# A nanobody against a Campylobacter DUF2018 protein

The target, a DUF2018 domain-containing protein from Campylobacter or possibly one domain of it: MDLQIQKCIDLLNRYKDELTYEQYKQNLSIIGNSAIEGMYLDEEDIFDLIRIDRGEDSEDIMNEKLRAWGVK

The starting nanobody (VHH): EVQLVESGGGLVQPGGSLRLSCAASGVTSSNNDMGWFRQAPGKGREFVATHPTFLGIPRTNYADSVKGRFTISRDNAGNSVYLQMNSLRAEDTAVYYCLFRERRTGPEEESYLYWGQGTQVTVSS

Computed backbone of the complex, before any changes:
């Protein structure tokens, strides 16, 4: 197993009790599919997935990052 | 320690083209976010283009003033970023800075921005 994938799974598992079974499965699928495409997720991506599972809009999260750059 | 080396600046006539490059060293992650800002004489810093990654998907963002004329790209290794500047105008004259955003490793960590030393672009007839 790729070490980066396992790091992401281990981090996701720290939040498992906060997630529905379907949210957990969805997040695992995102980690795995990204790795198949060669686009490995990192810790920041896992925290963003948890924020989305908590109900935050993904575009709001992206806009937050752009504002931190001074883009908006 | 992350170090950024910009190159490709120079003097060019209006309507001309330049390609800026920035190489990052001291990088240990493949998901680094990089981009370009510029500062014209007597003005504040201005966003030009960024190439971040969000949920494993690379994105591109441009300032309205450069859309359709400038293109940001990265190499396959992700440690270099490029800015192809076409149809240059006098108002594009500025020092162009490479930026590198360090990815967070904890939920409460602040992202850290690294700036290059800048490369001068002068558009003059």

The site is mostly helical. It combines an acidic stretch (target D42, E43, E44, D45 and D48) with hydrophobic side chains, including target M39, L49, I61, M62, L66 and W69. The starting binder sets CDR2 against the helices, with F54 among target D48, S58, I61, M62 and K65. Its CDR3 arginines face the acids, and its framework and loop residues gather around target W69.

Every structure here is computed, so all conclusions about binding are predictions rather than measurements. Numbering is sequential along each chain and follows no antibody scheme. Mutations are always in the binder, and each trial is compared with the template, the best design up to that point.

## CDR2 and the target's helices

Q: What does I57R+G106I do to binding?

A: It is predicted to enhance binding. In CDR2, I57 has no stable contact, whereas R57 forms a salt bridge with target E37. Binder R59 also gains one with target E59. In CDR3, I106 only grazes target F47, as the glycine does. Better charge pairing is a plausible explanation, but neither mutation is tested alone. Both enter the template.

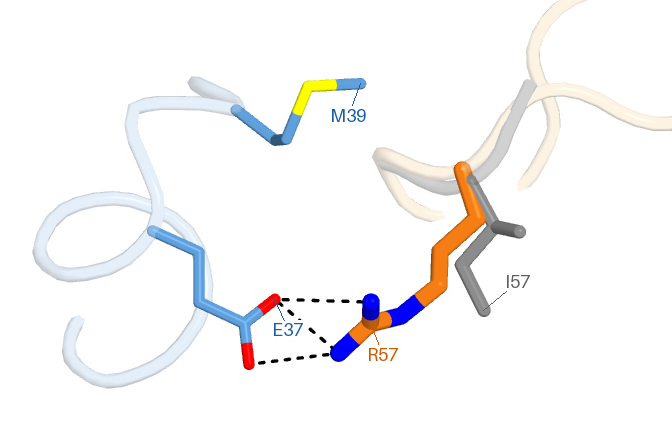
I57R near target E37 and M39, with the old side chain gray, the new one orange and target residues blue. The close-ups each come from a single predicted structure, whose polar contacts are dashed; a bond that most other predictions lack is treated as absent in the text.

Q: What is the expected outcome of L55I+I106G relative to the template?

A: Binding is likely much impaired. In the template, CDR2's L55 rests against target D45 and L49 and hydrogen-bonds to D45 through its backbone, while I106 brushes target F47. The variant has no reliably placed complex, so its contacts cannot show which mutation is responsible. The template stays.

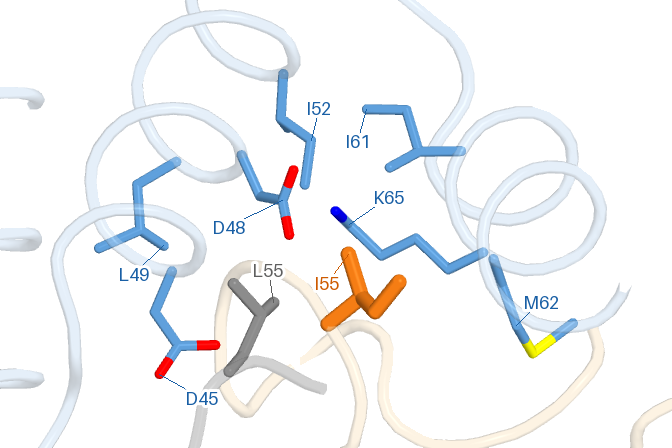
L55I among target D45, D48, L49, I52, I61, M62 and K65.

Q: If T50V+L55I were adopted, would it be worth keeping?

A: Yes, predicted binding improves. Valine replaces the threonine hydroxyl with a methyl group, and this CDR2 position moves from target W69 to target L66. I55 keeps the backbone hydrogen bond to target D45 and the packing on target L49. The binder shifts, bringing framework F37 and R45 against target G70, while N31 loses its hydrogen bond to the target Y40 backbone.

A nonpolar residue at 50 may suit these hydrophobic neighbors, though its effect is not isolated. The contrast with the previous trial suggests that the effect of L55I depends on its surroundings. Both mutations join the template.

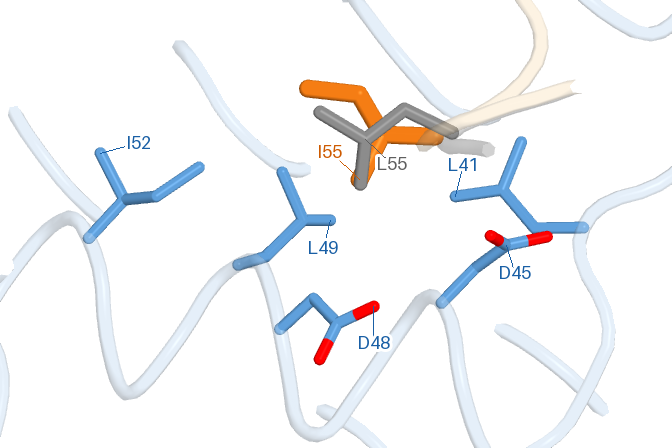
L55I beside target L41, D45, D48, L49 and I52.

Q: How does R57Y affect binding?

A: It is predicted to impair binding severely. Tyrosine trades a flexible positive side chain for a neutral ring, and the variant finds no convincing position on the target. R57 has no lasting contact in this template, so contacts do not explain the drop. R57 stays.

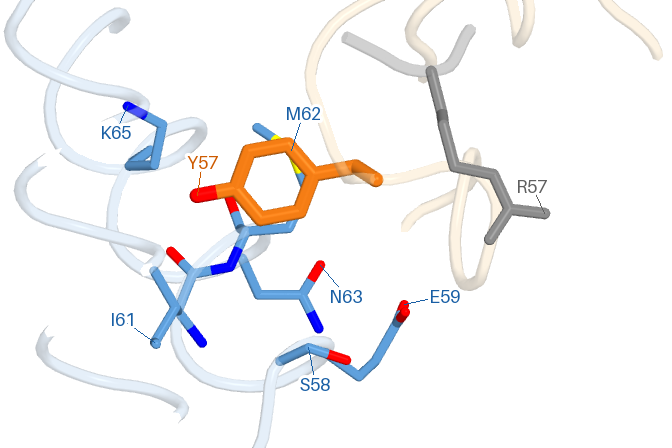
R57Y laid onto the template's pose, near target S58, E59, I61, M62, N63 and K65.

Q: How is G56T+R59K expected to compare with the template?

A: It is likely far worse. G56 lies close to target S34, M39, L41 and D45, touching them only lightly, and R59 forms a salt bridge with target E59. The variant's placement is too uncertain to give new contacts. Lysine preserves the charge, while threonine adds bulk and restricts the backbone. Crowding at 56 is therefore one possibility, but the two effects cannot be separated. Neither mutation is kept.

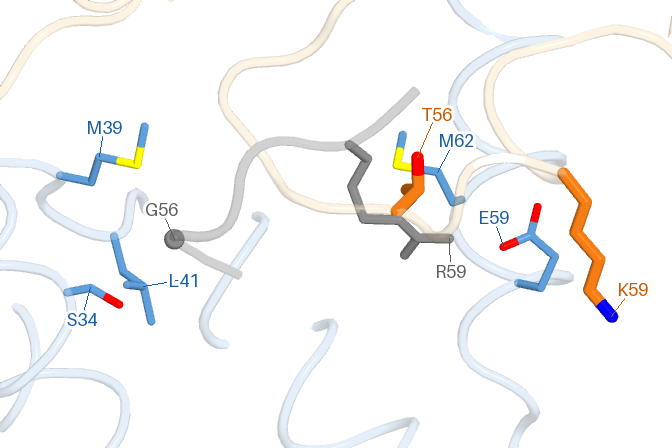
G56T+R59K laid onto the template's pose, with target S34, M39, L41, E59 and M62.

## The loops around the acidic stretch

Q: Would E108A be worth keeping?

A: No, predicted binding declines. CDR3's E108 has no persistent contact, and A108 just brushes target E43. Elsewhere, binder N31 and I106 gain hydrogen bonds, but binder I55 loses its bond to target D45, binder N61 loses one to target N63, and binder F47 leaves target R67. Removing an acid near an acidic surface might seem helpful, yet the effect here appears to be indirect and unfavorable.

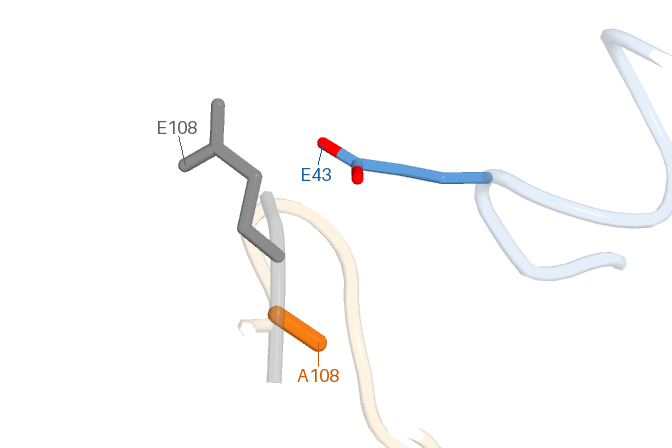
E108A next to target E43.

Q: What does D33S+I55D do to binding?

A: It is predicted to weaken binding greatly, leaving no dependable model of the complex. In the template, CDR1's D33 lies against target W69, and I55 packs on target L49 while its backbone bonds to target D45. An aspartate at 55 would remove hydrophobic packing and put negative charge near target D45 and D48. That could explain the loss, although D33S may contribute. The template is unchanged.

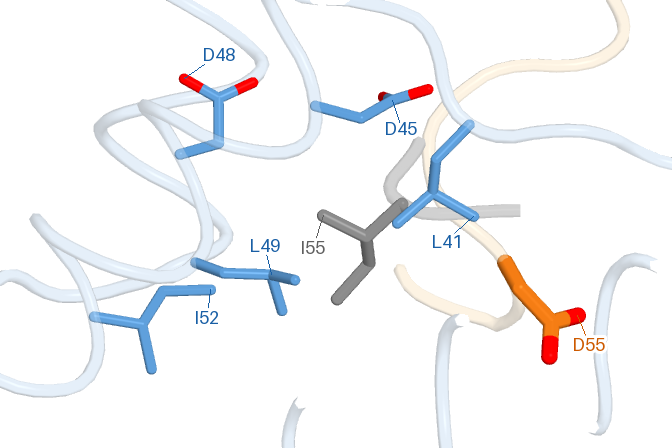
I55D laid onto the template's pose, among target L41, D45, D48, L49 and I52.

Q: What outcome is expected for R103Y?

A: Binding is likely much poorer than the template's. CDR3's R103 forms a salt bridge with target D45, which neutral tyrosine cannot reproduce, and the variant has no well-defined pose. This single mutation suggests that the acidic stretch favors a positive partner here. R103 stays.

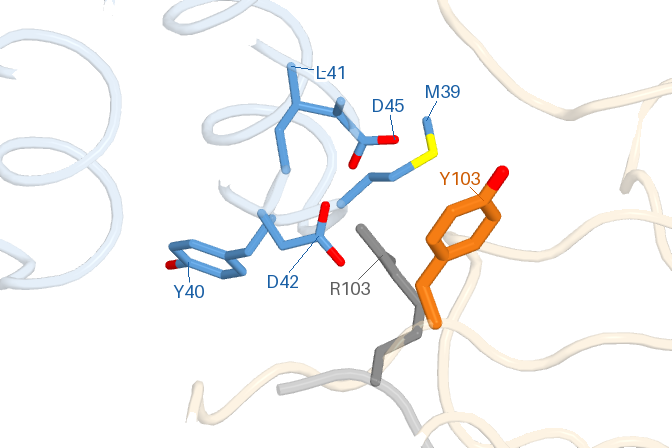
R103Y near target M39, Y40, L41, D42 and D45.

Q: If R59E+R103L were adopted, would it be worth keeping?

A: No, predicted binding falls sharply. Both arginines lose their salt bridges, R59 with target E59 and R103 with target D45. The new glutamate finds no stable partner, and L103 settles against target M39. The binder shifts, pulling framework F37 off target W69 and G70 and bringing framework E46 close to the like-charged target E59. The new hydrophobic contact apparently cannot make up for these changes.

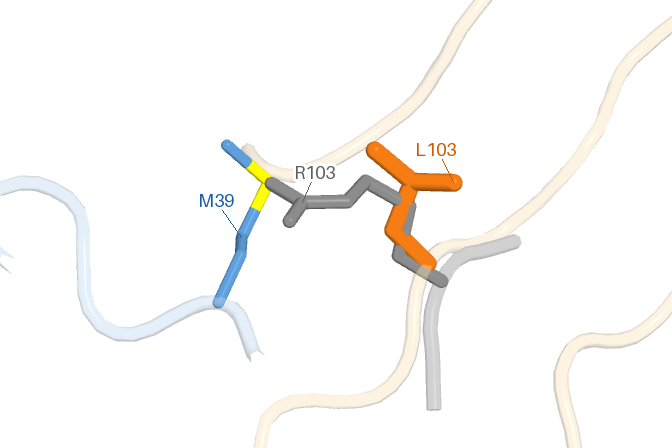
R103L near target M39, with the old binder laid onto the new pose.

Q: How does N31P+R59T affect binding?

A: It is predicted to impair binding markedly. In CDR1, N31 has no steady partner in this template, while P31 packs against target M39. T59 gives up the salt bridge with target E59. The binder again moves, with F37 and R45 leaving target G70 and E46 approaching target E59. Either the lost charge or proline's backbone constraint could be responsible. Neither mutation is carried forward.

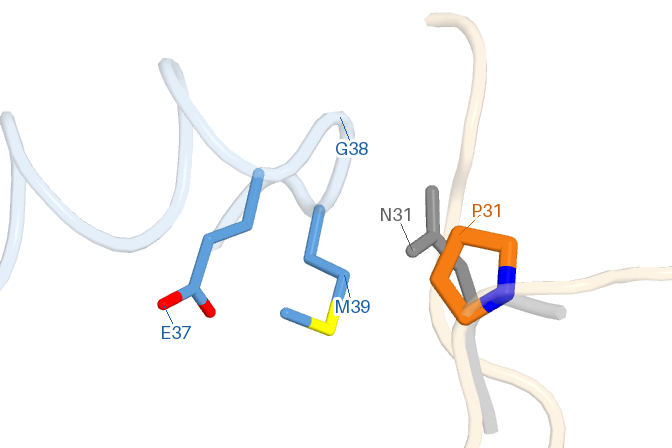
N31P near target E37, G38 and M39, with the old binder laid onto the new pose.

## CDR2 beside target M62

Q: How is P52L expected to compare with the template?

A: Binding is likely improved. P52 touches target M62 and W69, whereas L52 packs on M62 alone. As the binder shifts, its N31 regains the hydrogen bond to the target Y40 backbone, and its F47 moves from target L66 to V71. The contacts with target G70 disappear, and binder D33 comes near the like-charged target E44. Leucine suits a methionine neighbor and frees the backbone from proline's ring, which may let the whole interface settle better. P52L enters the template.

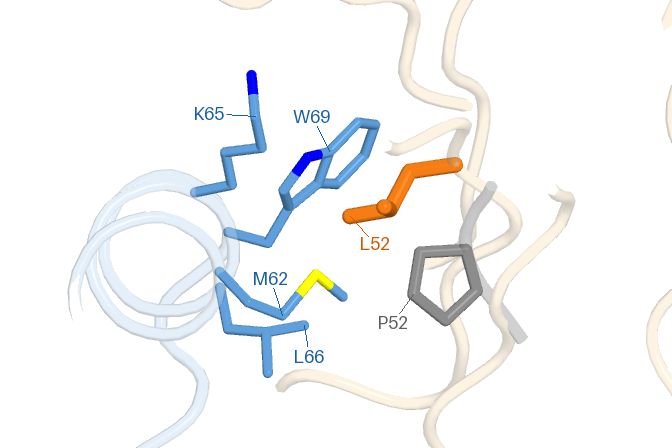
P52L with target M62, K65, L66 and W69.

## CDR3 and the contacts around target E44

Q: Would R104G be worth keeping?

A: No, predicted binding declines. R104 engages target E44 through a salt bridge, packing and a backbone hydrogen bond, while G104 scarcely reaches it. Binder I55 also loses its packing on target D45. Glycine removes a positive charge near target K65, but the grip on E44 appears to matter more than that relief.

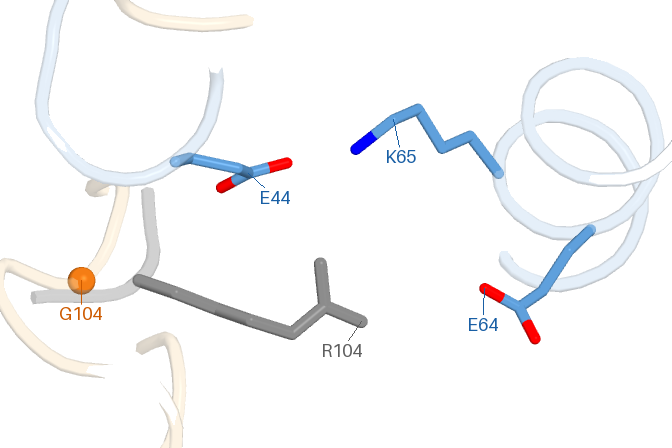
R104G near target E44, E64 and K65.

Q: What does R104G+T105I do to binding?

A: It is predicted to impair binding. The interactions of R104 with target E44 again give way to faint contact, now with target D42, E43 and E44. T105 lightly touches target E43 and F47, whereas I105 has no consistent contact. Binder G56 also loses its backbone hydrogen bond to target D45. The added isoleucine does not rescue R104G, and the template stays.

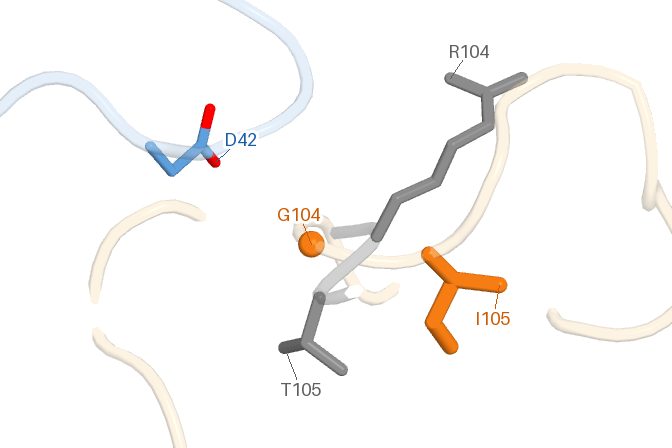
R104G+T105I near target D42, with the old binder laid onto the new pose.

Q: What is expected of R103Y now that the template carries L52?

A: Binding is likely much impaired. In this template, R103 forms salt bridges with target D42, E44 and D45. Y103 packs against target D42 and E44 but cannot balance their charge. Binder I55 loses its packing on target D45, and binder G56 loses its hydrogen bond to it. The same result on different templates strengthens the inference that charge matters here, so R103 remains.

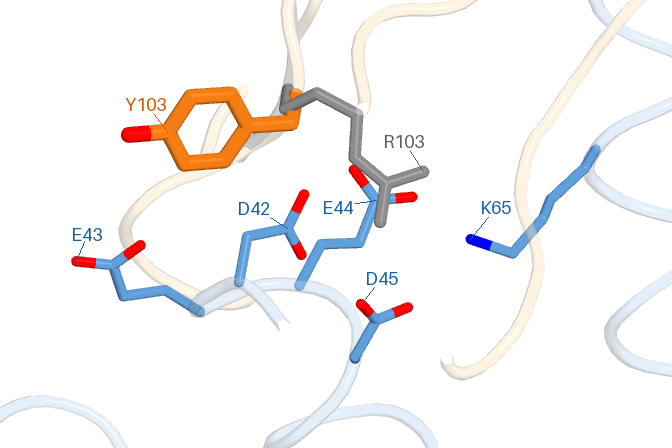
R103Y among target D42, E43, E44, D45 and K65.

Q: If P58I+L113N were adopted, would it be worth keeping?

A: No, predicted binding gets worse. In CDR2, I58 packs against target M39, which the proline only skims. In CDR3, L113 rests on target W69, but polar N113 has no stable contact. Binder R59 gains a salt bridge with target E59, while binder G56 loses its bond to target D45. Less hydrophobic cover on W69 may outweigh the gains, though replacing the proline could also disturb CDR2.

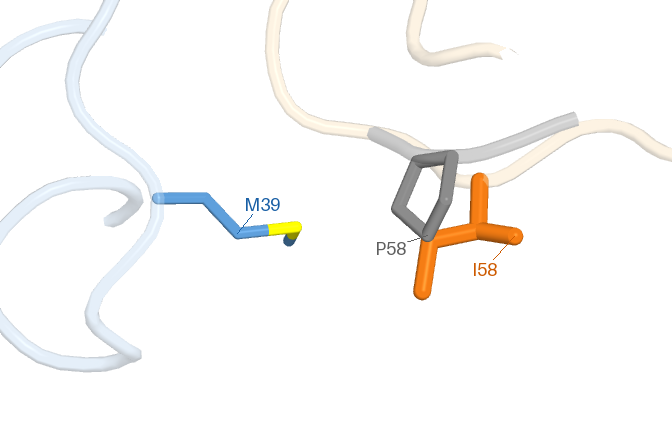
P58I beside target M39.

Q: How does R59G+P107K affect binding?

A: It is predicted to impair binding. In the template, R59 lies against target M62 and CDR3's P107 against target F47. Neither replacement keeps a steady contact. Binder I106 gains a backbone hydrogen bond to target E43, but binder R104 loses its salt bridge with target E44. Lost packing and looser loops are plausible causes, and the added lysine finds no acid to pair with. Neither mutation is kept.

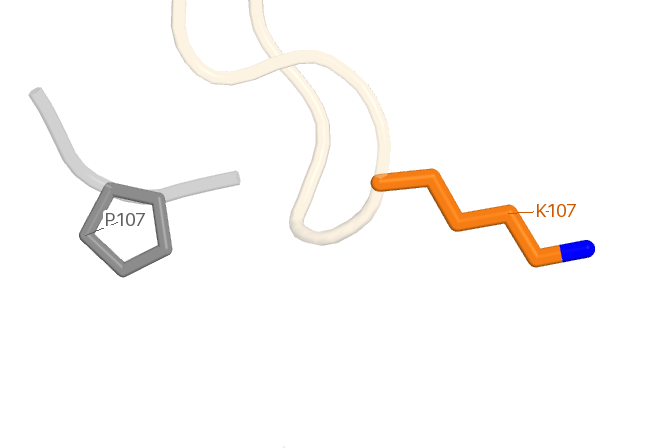
P107K with the old binder laid onto the new pose and no target residue close enough to draw.

## The whole interface

The best design carries T50V+P52L+L55I+I57R+G106I. It is predicted to bind far better than the starting nanobody, and its interface is modelled with confidence.

Its sequence: EVQLVESGGGLVQPGGSLRLSCAASGVTSSNNDMGWFRQAPGKGREFVAVHLTFIGRPRTNYADSVKGRFTISRDNAGNSVYLQMNSLRAEDTAVYYCLFRERRTIPEEESYLYWGQGTQVTVSS

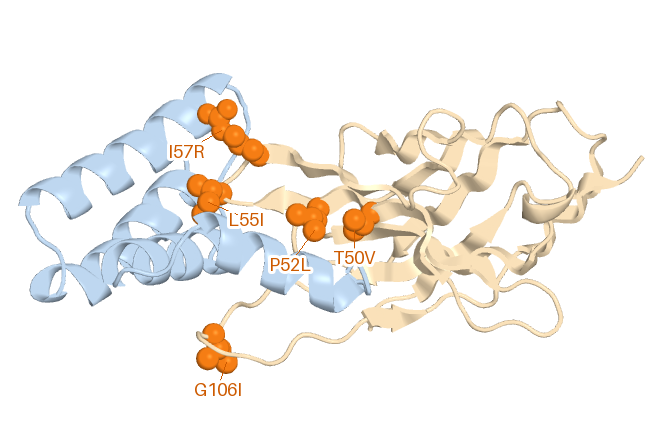
The final complex, with the target pale blue, the binder pale orange and the side chains that differ from the start as orange spheres.

The predictions favor positive side chains facing the acidic stretch. Binder R103 pairs with target D42, E44 and D45, and replacing it costs a great deal. Binder R104 also holds target E44, and replacing it costs less. Binder R101 adds to this cluster but is not tested.

They also favor hydrophobic side chains against the helices: binder L52 on target M62, I55 on target L49, and the untested F54 beside target I61 and M62. The backbone of binder I55 and G56 hydrogen-bonds to target D45. Binder F37, V50, L99 and L113 cover target W69, and binder P107 rests on target F47. Of the adopted mutations, only P52L is shown to help on its own.

The predictions argue against neutral replacements at binder 103 and 104, tyrosine at 57 and alanine at 108, even though R57 and E108 lack steady contacts in the final model. They also caution against an acid at 55, bulk at 56, a polar residue at 113 and the loss of R59 or P107, although these changes are tested only in pairs.